User: The target is a bacterial microcompartment family protein.

Target sequence: MATQAIGILETKGLIALVQGTDAMLKSANVEVAGPMTGVGSALVSVTIRGDVAAVKAAIETGADSASQHGEVVSAHVIARPHEDTETIIPHSQAAAKPAAKRSAK

Starting antibody Fv, numbered sequentially along each chain: VH: EVQLVQSGAEVKKPGSSVKVSCKASGGDFSTDLFSWVRQAPGQGLEWMGGIIPLIGLENYAQKFQGRVTITADESTSTAYMELSSLRSEDTAVYYCARESMKDVSSPIWGQGTLVTVSS VL: NFMLTQPHSVSESPGKTVTISCTRSSGSIDDNYVYWYQQRPGSAPTTVIYRDDKLASGVPDRFSGSIDSSSNSASLTISGLKTEDEADYYCQSQEESIVAKVFGGGTKLTVL

Here is the predicted structure of the unmutated complex.
């Protein structure tokens, strides 16, 4: 069984993240690989996995969709992650503000 | 058409648990935010927690941390709230509310579920 | 970590205008969207205003929402007051995370 690729989409706020995640899952054969995470900031992220081509296509589509609803901070693809990568990706609180909502006010 | 239908009223003894269901129809269940809010007799609205199924996000008010569990079942489009170690002070109407994270619109409220905790 | 403070009760005569305030204790009222809910006795809440000033479907346009940055508050204004407007009104805001909600204590509107 080949190790799946991982994609990580990071946004300011949950609205952009939900929109980007929905677009990723609808546009490619990928799945959410764990709960949303944040790293000591107002930023939120989601991790997806699947075949390398599917993850690359999903991340591109998801980042484009998310950017229409808020700020995309980063989008990464890890083509051949080490087997332990999932265990070191931290879980986060669901506390980050959506950047787009704050900007729209 | 977007709707929320909650399970029926319950009478519970102190120390037991209750699980209230919130059946959603219409819309996109997985991308919605489902919130649980309760109201004790003669009191205001009190947020308990919420869930966004798509991203596996759960958050709980600190007052209820450790006693409340909020879950979602994608296959039945149903959100759940379970409150354990019930006390008489937990007697309240429990509401679910739903708002779209995709097509930002006004929140929709369920009809409420009365939970009575008495010996 | 903020509170929303509403007057406990307000009253006004039919045909007049009433304003219900919702003051944020810390941080800026501009940081997060404000929602307003109406609750008649024995009924579930219904949304009247969402995202500061947007009118929910089916709500009469004599209801309006506004934000006042200088007093760090939101307001619900009901013009042409009718006896059917007699209800409890709650403001609600969200902390930085949109899954964490803060409710005001509620205001009982009496129409004399």
């Amino acid at each position: 069984m080949a190790t799946q690729a991982i994609g990580i989409l990071e946004t300011k706020g949950l609205i952009a993240l939900v929109q980007g995640t929905d677009a990723m899952l609808k546009s490619a054969n990928v799945e959410v690989a764990g709960p949303m995470t944040g790293v000591g900031s107002a930023l939120v992220s989601v991790t997806i996995r699947g075949d390398v081509a599917a993850v690359k296509a999903a991340i591109e589509t998801g980042a484009d969709s998310a950017s229409q609803h808020g700020e995309v901070v980063s989008a990464h693809v890890i083509a051949r992650p080490h087997e332990d990568t999932e265990t070191i990706i931290p879980h986060s609180q669901a506390a980050a503000k959506p950047a787009a909502k704050r900007s729209a006010k | 058409e977007v709707q929320l239908v909650q399970s029926g009223a319950e009478v519970k003894k102190p120390g037991s648990s209750v699980k209230v269901s919130c059946k959603a129809s219409g819309g996109d269940f997985s991308t919605d935010l489902f919130s649980w809010v309760r109201q004790a007799p003669g009191q205001g609205l009190e947020w308990m927690g919420g869930i966004i199924p798509l991203i596996g996000l759960e958050n709980y008010a600190q007052k209820f941390q450790g006693r409340v569990t909020i879950t979602a079942d994608e296959s039945t489009s149903t959100a759940y709230m379970e409150l354990s170690s019930l006390r008489s002070e937990d007697t309240a109407v429990y509401y679910c509310a739903r708002e779209s994270m995709k097509d930002v619109s006004s929140p929709i409220w369920g009809q409420g579920t009365l939970v009575t905790v008495s010996s | 970590n903020f509170m929303l403070t509403q007057p406990h009760s307000v009253s006004e005569s039919p045909g007049k205008t009433v304003t219900i305030s919702c003051t944020r204790s810390s941080g800026s009222i501009d940081d997060n969207y404000v929602y307003w809910y109406q609750q008649r006795p024995g009924s579930a809440p219904t949304t009247v205003i969402y995202r500061d000033d947007k009118l929910a479907s089916g709500v009469p346009d004599r209801f309006s929402g506004s934000i006042d940055s200088s007093s760090n508050s939101a307001s619900l204004t009901i013009s042409g007051l009718k006896t059917e407007d007699e209800a409890d009104y709650y403001c609600q805001s969200q902390e930085e995370s949109i899954v964490a909600k803060v409710f005001g204590g509620g205001t009982k509107l009496t129409v004399l």

All structures and outcomes here are computed predictions, not measurements.

What happens with leucine in place of heavy-chain Gly56?

Expert: This substitution is predicted to strengthen binding. Glycine, in CDR-H2, only grazes target Pro35, whereas leucine packs against target Val32, Gly34 and Pro35. Light-chain Tyr33 also gains contact with target Arg102. The benefit probably comes from covering a nonpolar patch that glycine, having no side chain, leaves open. This mutant becomes the parent sequence.

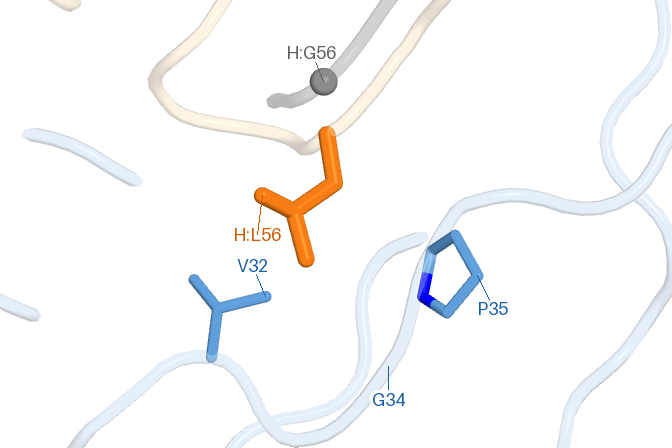
Leucine in place of heavy-chain Gly56, with the old residue gray, the new one orange, and target Val32, Gly34 and Pro35 blue. Throughout, dashed lines are the polar contacts of just the one model drawn; some don't hold up in repeat predictions, and the text doesn't count them.

User: What about aspartate in place of light-chain Glu96?

Expert: It ranks about the same, so the parent sequence stays. The CDR-L3 glutamate has no consistent contact, and the shorter aspartate only brushes target Gly13, Leu14 and Val44. The pose shifts, separating heavy-chain Leu54 from target Val18 and heavy-chain Leu57 from target Leu14.

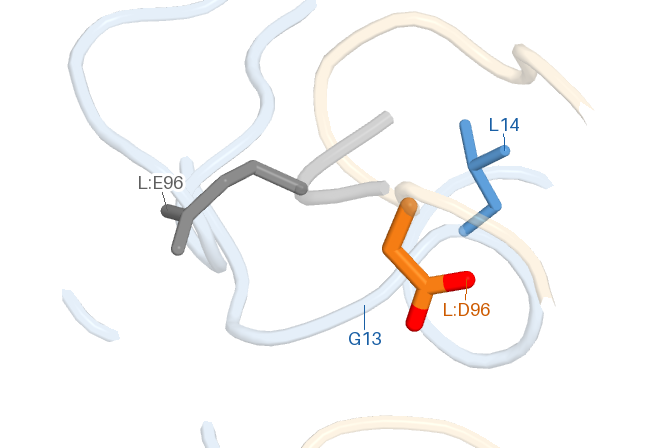
Aspartate in place of light-chain Glu96 near target Gly13 and Leu14, with the old binder overlaid on the new pose.

User: And valine in place of light-chain Ser97?

Expert: Predicted binding is essentially unchanged, and serine is kept. Unlike serine, valine at this CDR-L3 position rests against target Ala42 and Val44. In the shifted pose, light-chain Glu96 hydrogen-bonds to the backbone of target Leu14, but heavy-chain Ile52 leaves target Val18 and light-chain Tyr33 leaves target Arg102. The gains and losses may cancel.

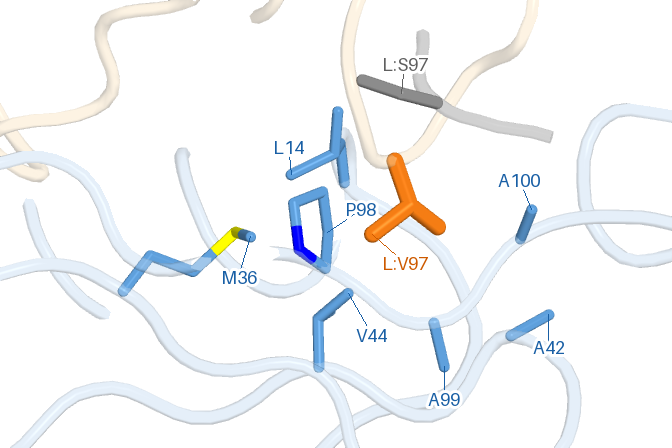
Valine in place of light-chain Ser97 near target Leu14, Ala42 and Val44, with the old binder overlaid on the new pose.

User: How does phenylalanine in place of heavy-chain Ile52 fare?

Expert: It is predicted to be tolerated, without a gain, and is not adopted. Both side chains reach from CDR-H2 to target Leu14 and Val18. The binder moves, bringing heavy-chain Val104 and light-chain Arg51 onto target Ile15 and letting light-chain Glu96 bond to the target backbone. In exchange, heavy-chain Thr31, Leu54 and Ile55 lose target Val18, Leu25 and Thr21, respectively.

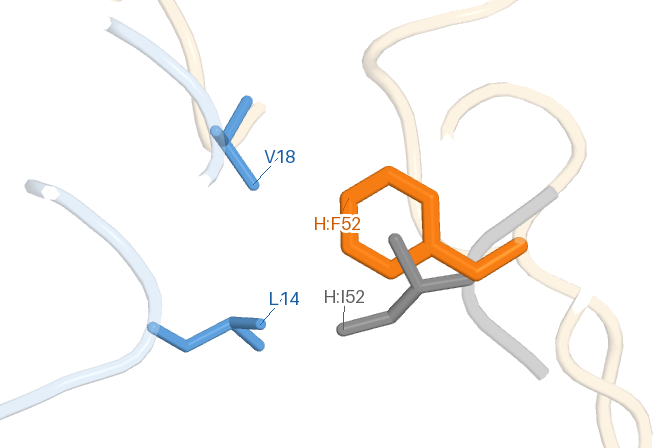
Phenylalanine in place of heavy-chain Ile52, beside target Leu14 and Val18.

User: What does tyrosine in place of heavy-chain Leu54 do?

Expert: It is predicted to be severely damaging, and leucine stays. This CDR-H2 leucine nestles among Val18, Thr21, Asp22 and Leu25 on a target helix. The mutant cannot be placed reliably on the target, so its contacts are unknown. A plausible explanation is that the site is too snug for a long, rigid ring with a polar tip.

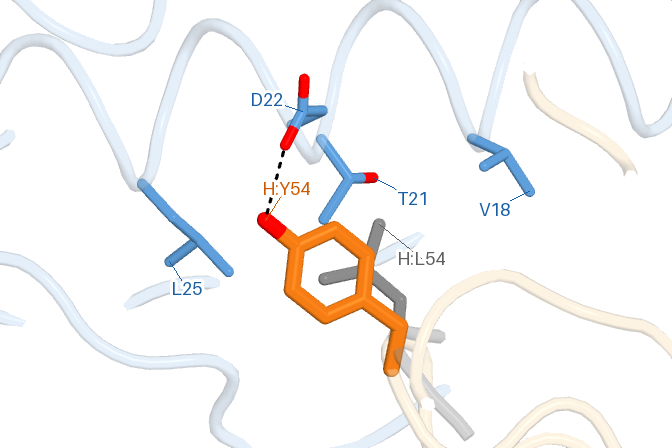
Tyrosine in place of heavy-chain Leu54, with target Val18, Thr21, Asp22 and Leu25.

User: What about tyrosine in place of light-chain Asp52?

Expert: The mutant ranks level with the parent sequence and is set aside. The CDR-L2 aspartate forms a salt bridge with target Arg102, while tyrosine finds no stable partner. Light-chain Tyr33 also loses that arginine, which suggests these contacts contribute little.

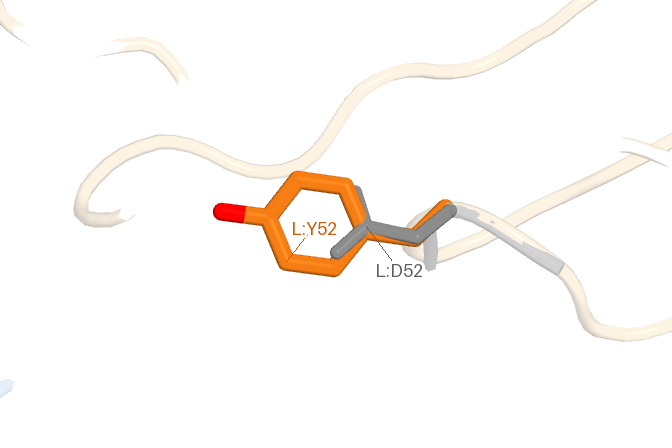
Tyrosine in place of light-chain Asp52, with the old binder overlaid on the new pose and no target residue close enough to draw.

User: Suppose we put leucine in place of heavy-chain Thr31 and valine in place of heavy-chain Leu57?

Expert: Predicted binding is weaker, so neither is kept. In CDR-H1, leucine touches target Val18 and Asp22 as threonine does. In CDR-H2, the shorter valine keeps target Met36 but no longer reaches target Leu14. Heavy-chain Leu54 and Lys102 also lose packing against target Val18 and Gln19, respectively. Looser packing may explain the decline, but either substitution could be responsible.

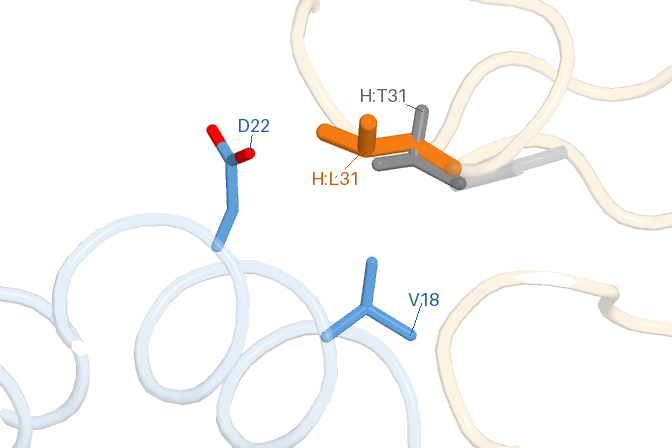
Leucine in place of heavy-chain Thr31, beside target Val18 and Asp22.

User: And tryptophan in place of light-chain Asp31, with serine in place of light-chain Ile98?

Expert: The pair is predicted to be neutral, and the parent sequence stands. In CDR-L1, aspartate has no lasting contact and tryptophan merely skims target Lys101. In CDR-L3, serine gives up most of isoleucine's packing against target Leu14. Light-chain Glu96 and Ser97 may compensate through new hydrogen bonds to the backbone of target Leu14 and Ala42.

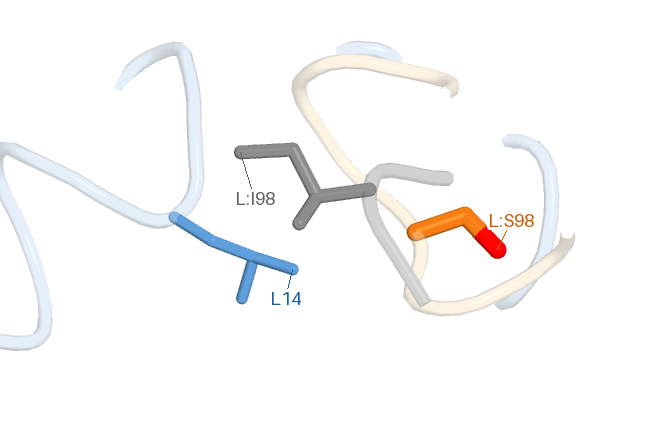
Serine in place of light-chain Ile98 near target Leu14, with the old binder overlaid on the new pose.

User: What happens with glycine in place of light-chain Ser97?

Expert: The ranking hardly moves, and serine remains. Serine has no firm contact to lose, and glycine, in a shifted pose, only brushes target Leu14, Ser41 and Ala42. Since valine is also neutral here, this side chain seems to matter little in the current parent sequence.

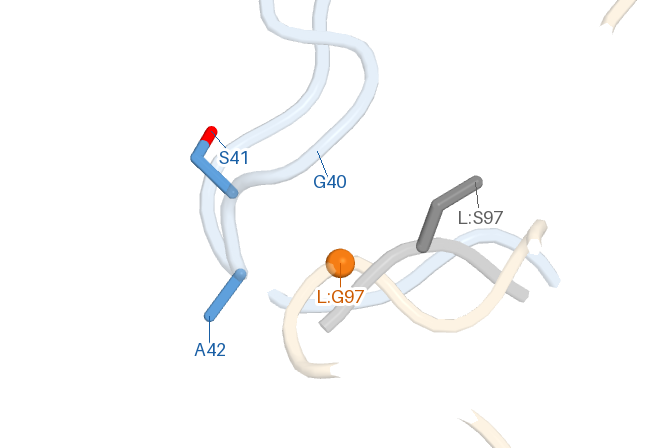
Glycine in place of light-chain Ser97 near target Gly40, Ser41 and Ala42, with the old binder overlaid on the new pose.

User: How about aspartate in place of light-chain Asn32?

Expert: It is about equal by the score and is not carried forward. Neither residue at this CDR-L1 position engages the target consistently, so the added charge has no evident partner. The pose shifts, and light-chain Tyr33 loses target Arg102.

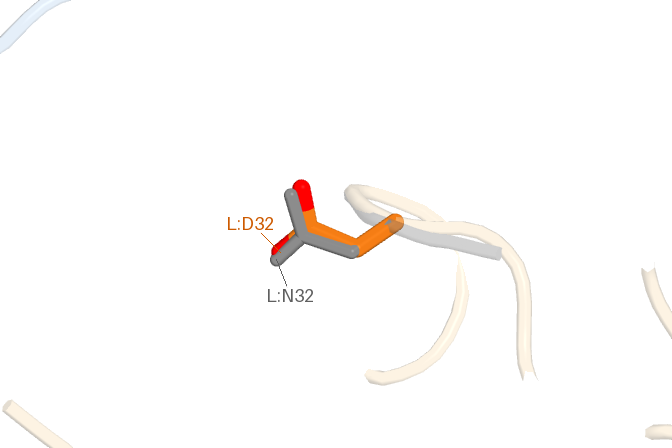
Aspartate in place of light-chain Asn32, with the old binder overlaid on the new pose and no target residue within drawing range.

User: What about glycine in place of heavy-chain Leu57, plus lysine in place of light-chain Glu96?

Expert: This mutant ranks worse and is dropped. Leucine packs against target Leu14 and Met36, while glycine keeps only a faint touch on the methionine. As the pose shifts, the lysine forms a backbone hydrogen bond with target Leu14, and light-chain Ser97 meets target Ala42. However, heavy-chain Leu54 and Leu56 lose target Val18 and Val32, and light-chain Tyr33 loses target Arg102. Reduced CDR-H2 packing is a likely cause, though the charge reversal could also contribute.

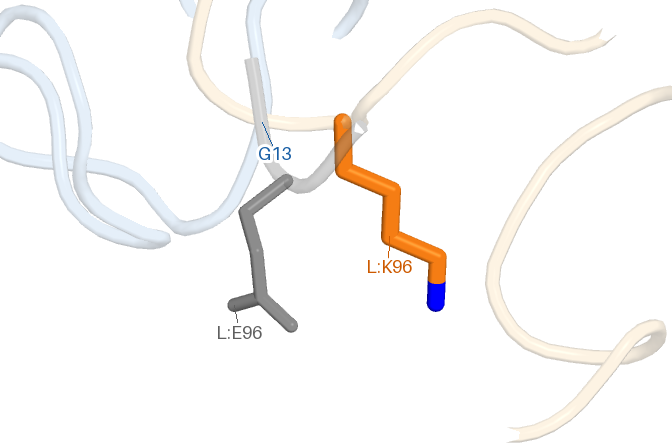
Lysine in place of light-chain Glu96 near target Gly13, with the old binder overlaid on the new pose.

User: What does glutamine in place of heavy-chain Lys102 do?

Expert: It is predicted to be tolerated but no better, so lysine stays. This CDR-H3 lysine packs against target Gln19 and Asp22 and forms a salt bridge with the latter, yet lies near the positive target Lys26. Glutamine hydrogen-bonds to target Asp22 and retains the backbone bond to target Gln19, so relief from repulsion may offset the lost salt bridge. In the altered pose, heavy-chain Met101 also bonds to target Gln19, while heavy-chain Leu56 leaves target Pro35.

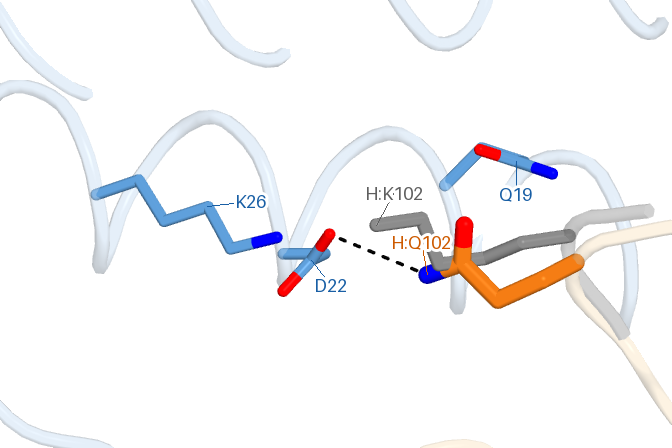
Glutamine in place of heavy-chain Lys102, with target Gln19, Asp22 and Lys26.

User: And proline in place of light-chain Ile98?

Expert: Predicted binding is much the same, and isoleucine is retained. Proline loses the contact with target Leu14, but the binder shifts so that light-chain Glu96 lies against target Gly13 and Leu14 and bonds to the latter's backbone, perhaps filling in. Heavy-chain Leu54 and light-chain Tyr33 part from target Val18 and Arg102, respectively.

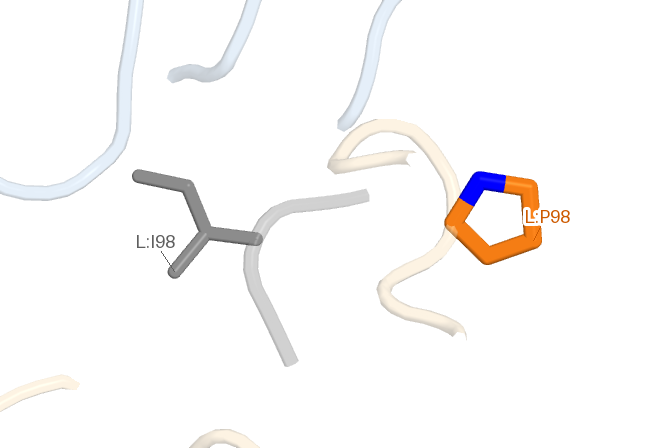
Proline in place of light-chain Ile98, with the old binder overlaid on the new pose and no target residue near enough to show.

User: What comes of leucine in place of heavy-chain Ile55, with phenylalanine in place of light-chain Tyr33?

Expert: The pair is predicted to be advantageous, and both enter the parent sequence. In CDR-H2, leucine keeps isoleucine's contacts with target Thr21 and Met36, adds target Leu17 and Val18, and restores the starting design's backbone hydrogen bond with that methionine. In CDR-L1, phenylalanine keeps target Arg102 and adds target Lys105.

Heavy-chain Val104 and light-chain Arg51 now reach target Ile15, and light-chain Glu96 bonds to the backbone of target Leu14. Heavy-chain Ile52, Leu54 and Leu57 lose target Val18, Leu25 and Leu14, respectively. Leucine branches farther from the backbone than isoleucine and may fit this hydrophobic surface better, but neither substitution can be credited alone.

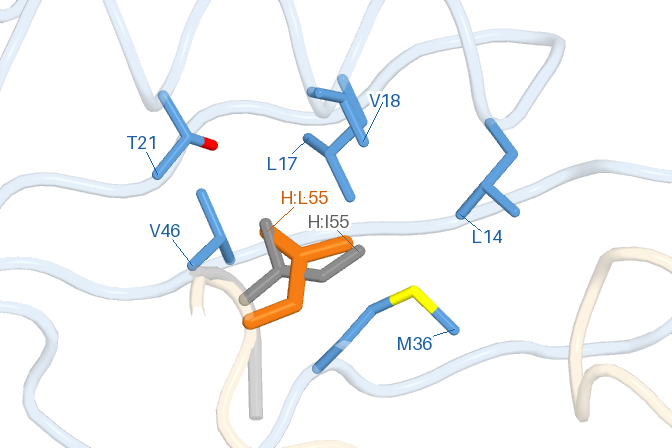
Leucine in place of heavy-chain Ile55, among target residues including Leu17, Val18, Thr21 and Met36.

User: How does tyrosine in place of heavy-chain Thr31 fare?

Expert: It is far inferior by the score, so threonine stays. Tyrosine still contacts target Val18 and Asp22 and even adds a hydrogen bond to the aspartate. Heavy-chain Asp28, however, loses its salt bridge with target Lys26, along with its unfavorable closeness to target Asp22, and heavy-chain Leu56 loses target Pro35. Bulk may displace CDR-H1, which would fit the earlier mutant with leucine here, but the contacts do not fully explain so large a drop.

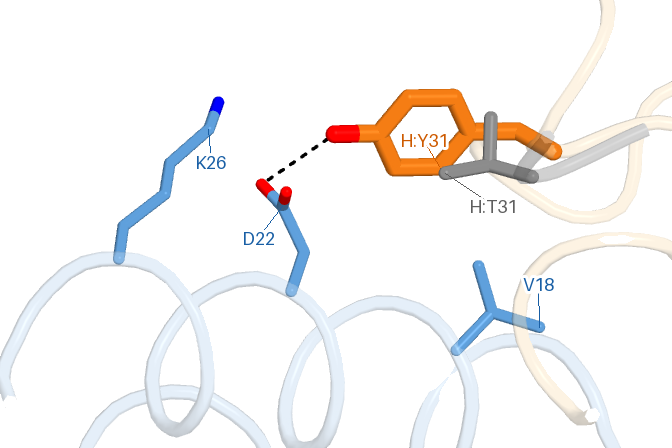
Tyrosine in place of heavy-chain Thr31, with target Val18, Asp22 and Lys26.

User: What about tryptophan in place of light-chain Asp30 and serine in place of light-chain Phe33?

Expert: Together they are predicted to weaken binding and are not kept. Tryptophan trades aspartate's salt bridge and backbone hydrogen bond with target Arg102 for packing against target Lys101 and Arg102. Serine loses the ring's contacts with target Arg102 and Lys105, and light-chain Glu96 stops packing against target Leu14. An acid and an aromatic ring in CDR-L1 may suit the target's basic tail, though the two effects cannot be separated.

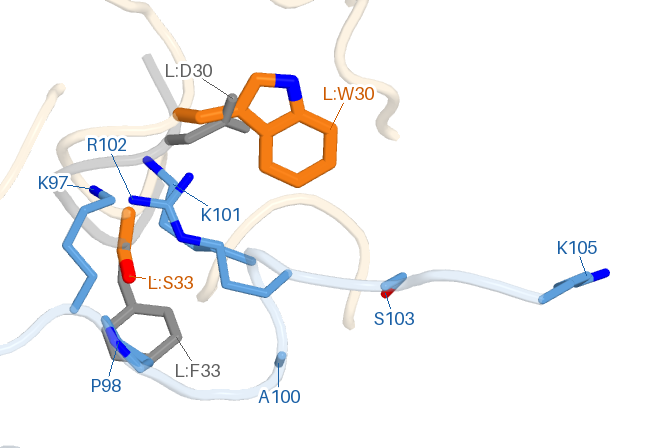
Tryptophan and serine in place of light-chain Asp30 and Phe33, near target residues including Lys101, Arg102 and Lys105.

User: In this parent sequence, what does aspartate in place of light-chain Asn32 do?

Expert: It again ranks about the same, and asparagine remains. Asparagine now has a backbone hydrogen bond to target Arg102, which disappears in the mutant, as does the salt bridge from light-chain Asp52 to that arginine. These particular tail contacts therefore appear dispensable.

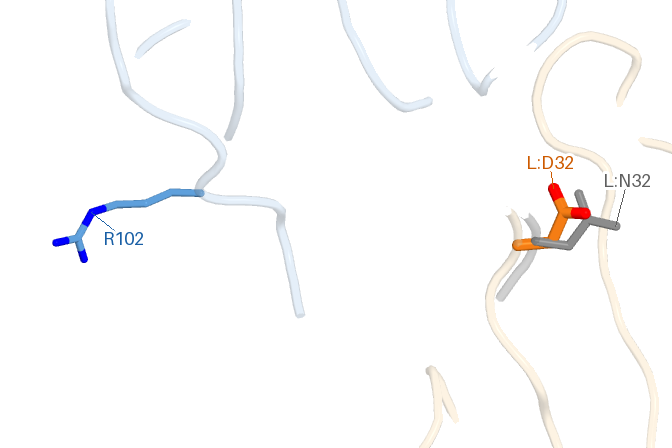
Aspartate in place of light-chain Asn32, with target Arg102.

User: And phenylalanine in place of heavy-chain Leu57?

Expert: Predicted binding is stronger, and this mutant becomes the parent sequence. Both residues rest on target Met36, but an aromatic face may pair better with methionine's sulfur. That would fit the weaker results with valine and glycine here, although each came with a second substitution. Light-chain Glu96 and Ser97 also gain backbone hydrogen bonds with target Ser41, and heavy-chain Met101 gains one to target Gln19, while heavy-chain Leu56 loses target Pro35.

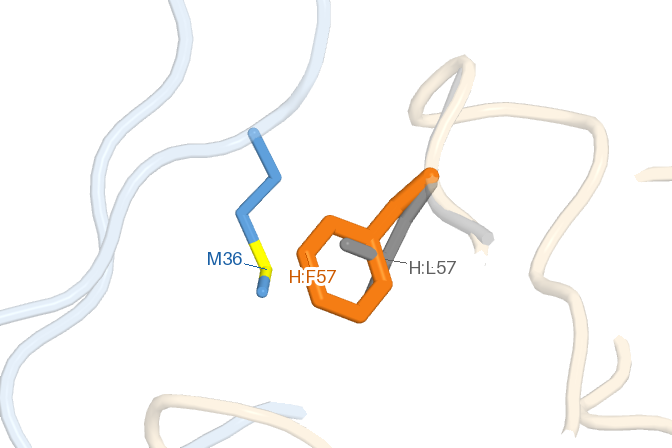
Phenylalanine in place of heavy-chain Leu57, beside target Met36.

User: Which design is best overall?

Expert: The one carrying heavy-chain Leu55, Leu56 and Phe57 and light-chain Phe33. It ranks far better than the start, and its interface is predicted with confidence.

Its sequence: VH: EVQLVQSGAEVKKPGSSVKVSCKASGGDFSTDLFSWVRQAPGQGLEWMGGIIPLLLFENYAQKFQGRVTITADESTSTAYMELSSLRSEDTAVYYCARESMKDVSSPIWGQGTLVTVSS VL: NFMLTQPHSVSESPGKTVTISCTRSSGSIDDNFVYWYQQRPGSAPTTVIYRDDKLASGVPDRFSGSIDSSSNSASLTISGLKTEDEADYYCQSQEESIVAKVFGGGTKLTVL

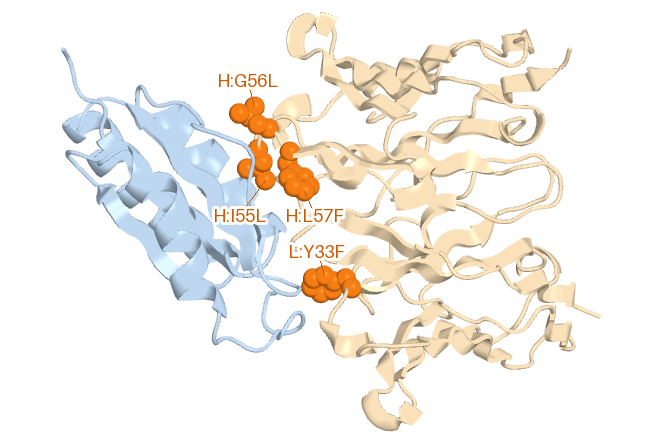
The whole final complex, with the target pale blue, the binder pale orange and the side chains that differ from the start as orange spheres.

User: What does this target want from a binder?

Expert: The predictions favor a hydrophobic CDR-H2 spread across the target's helix from Leu14 to Asp22 and its neighboring stretch from Val32 to Met36. That means leucines at heavy-chain positions 54 and 55 against the helix, another at 56 over target Val32 and Gly34, and an aromatic ring at 57 on target Met36. Heavy-chain Ile52, Met101 and Val104 extend the nonpolar cover over target Leu14, Ile15 and Val18.

Polar contacts border this core. Heavy-chain Asp28 pairs with target Lys26, and either lysine or glutamine at heavy-chain position 102 serves target Gln19 and Asp22. Light-chain Glu96 and Ser97 meet target Ser41 through backbone hydrogen bonds, and single substitutions in that loop make little difference in an earlier parent sequence. Contacts with the target's basic tail come and go, and they are not part of the final predicted interface.

The predictions disfavor tyrosine at heavy-chain positions 31 and 54, where threonine and leucine rank far better. Less certainly, since the evidence comes from paired substitutions, they also disfavor shrinking heavy-chain position 57 or removing both the acid at light-chain position 30 and the ring at 33.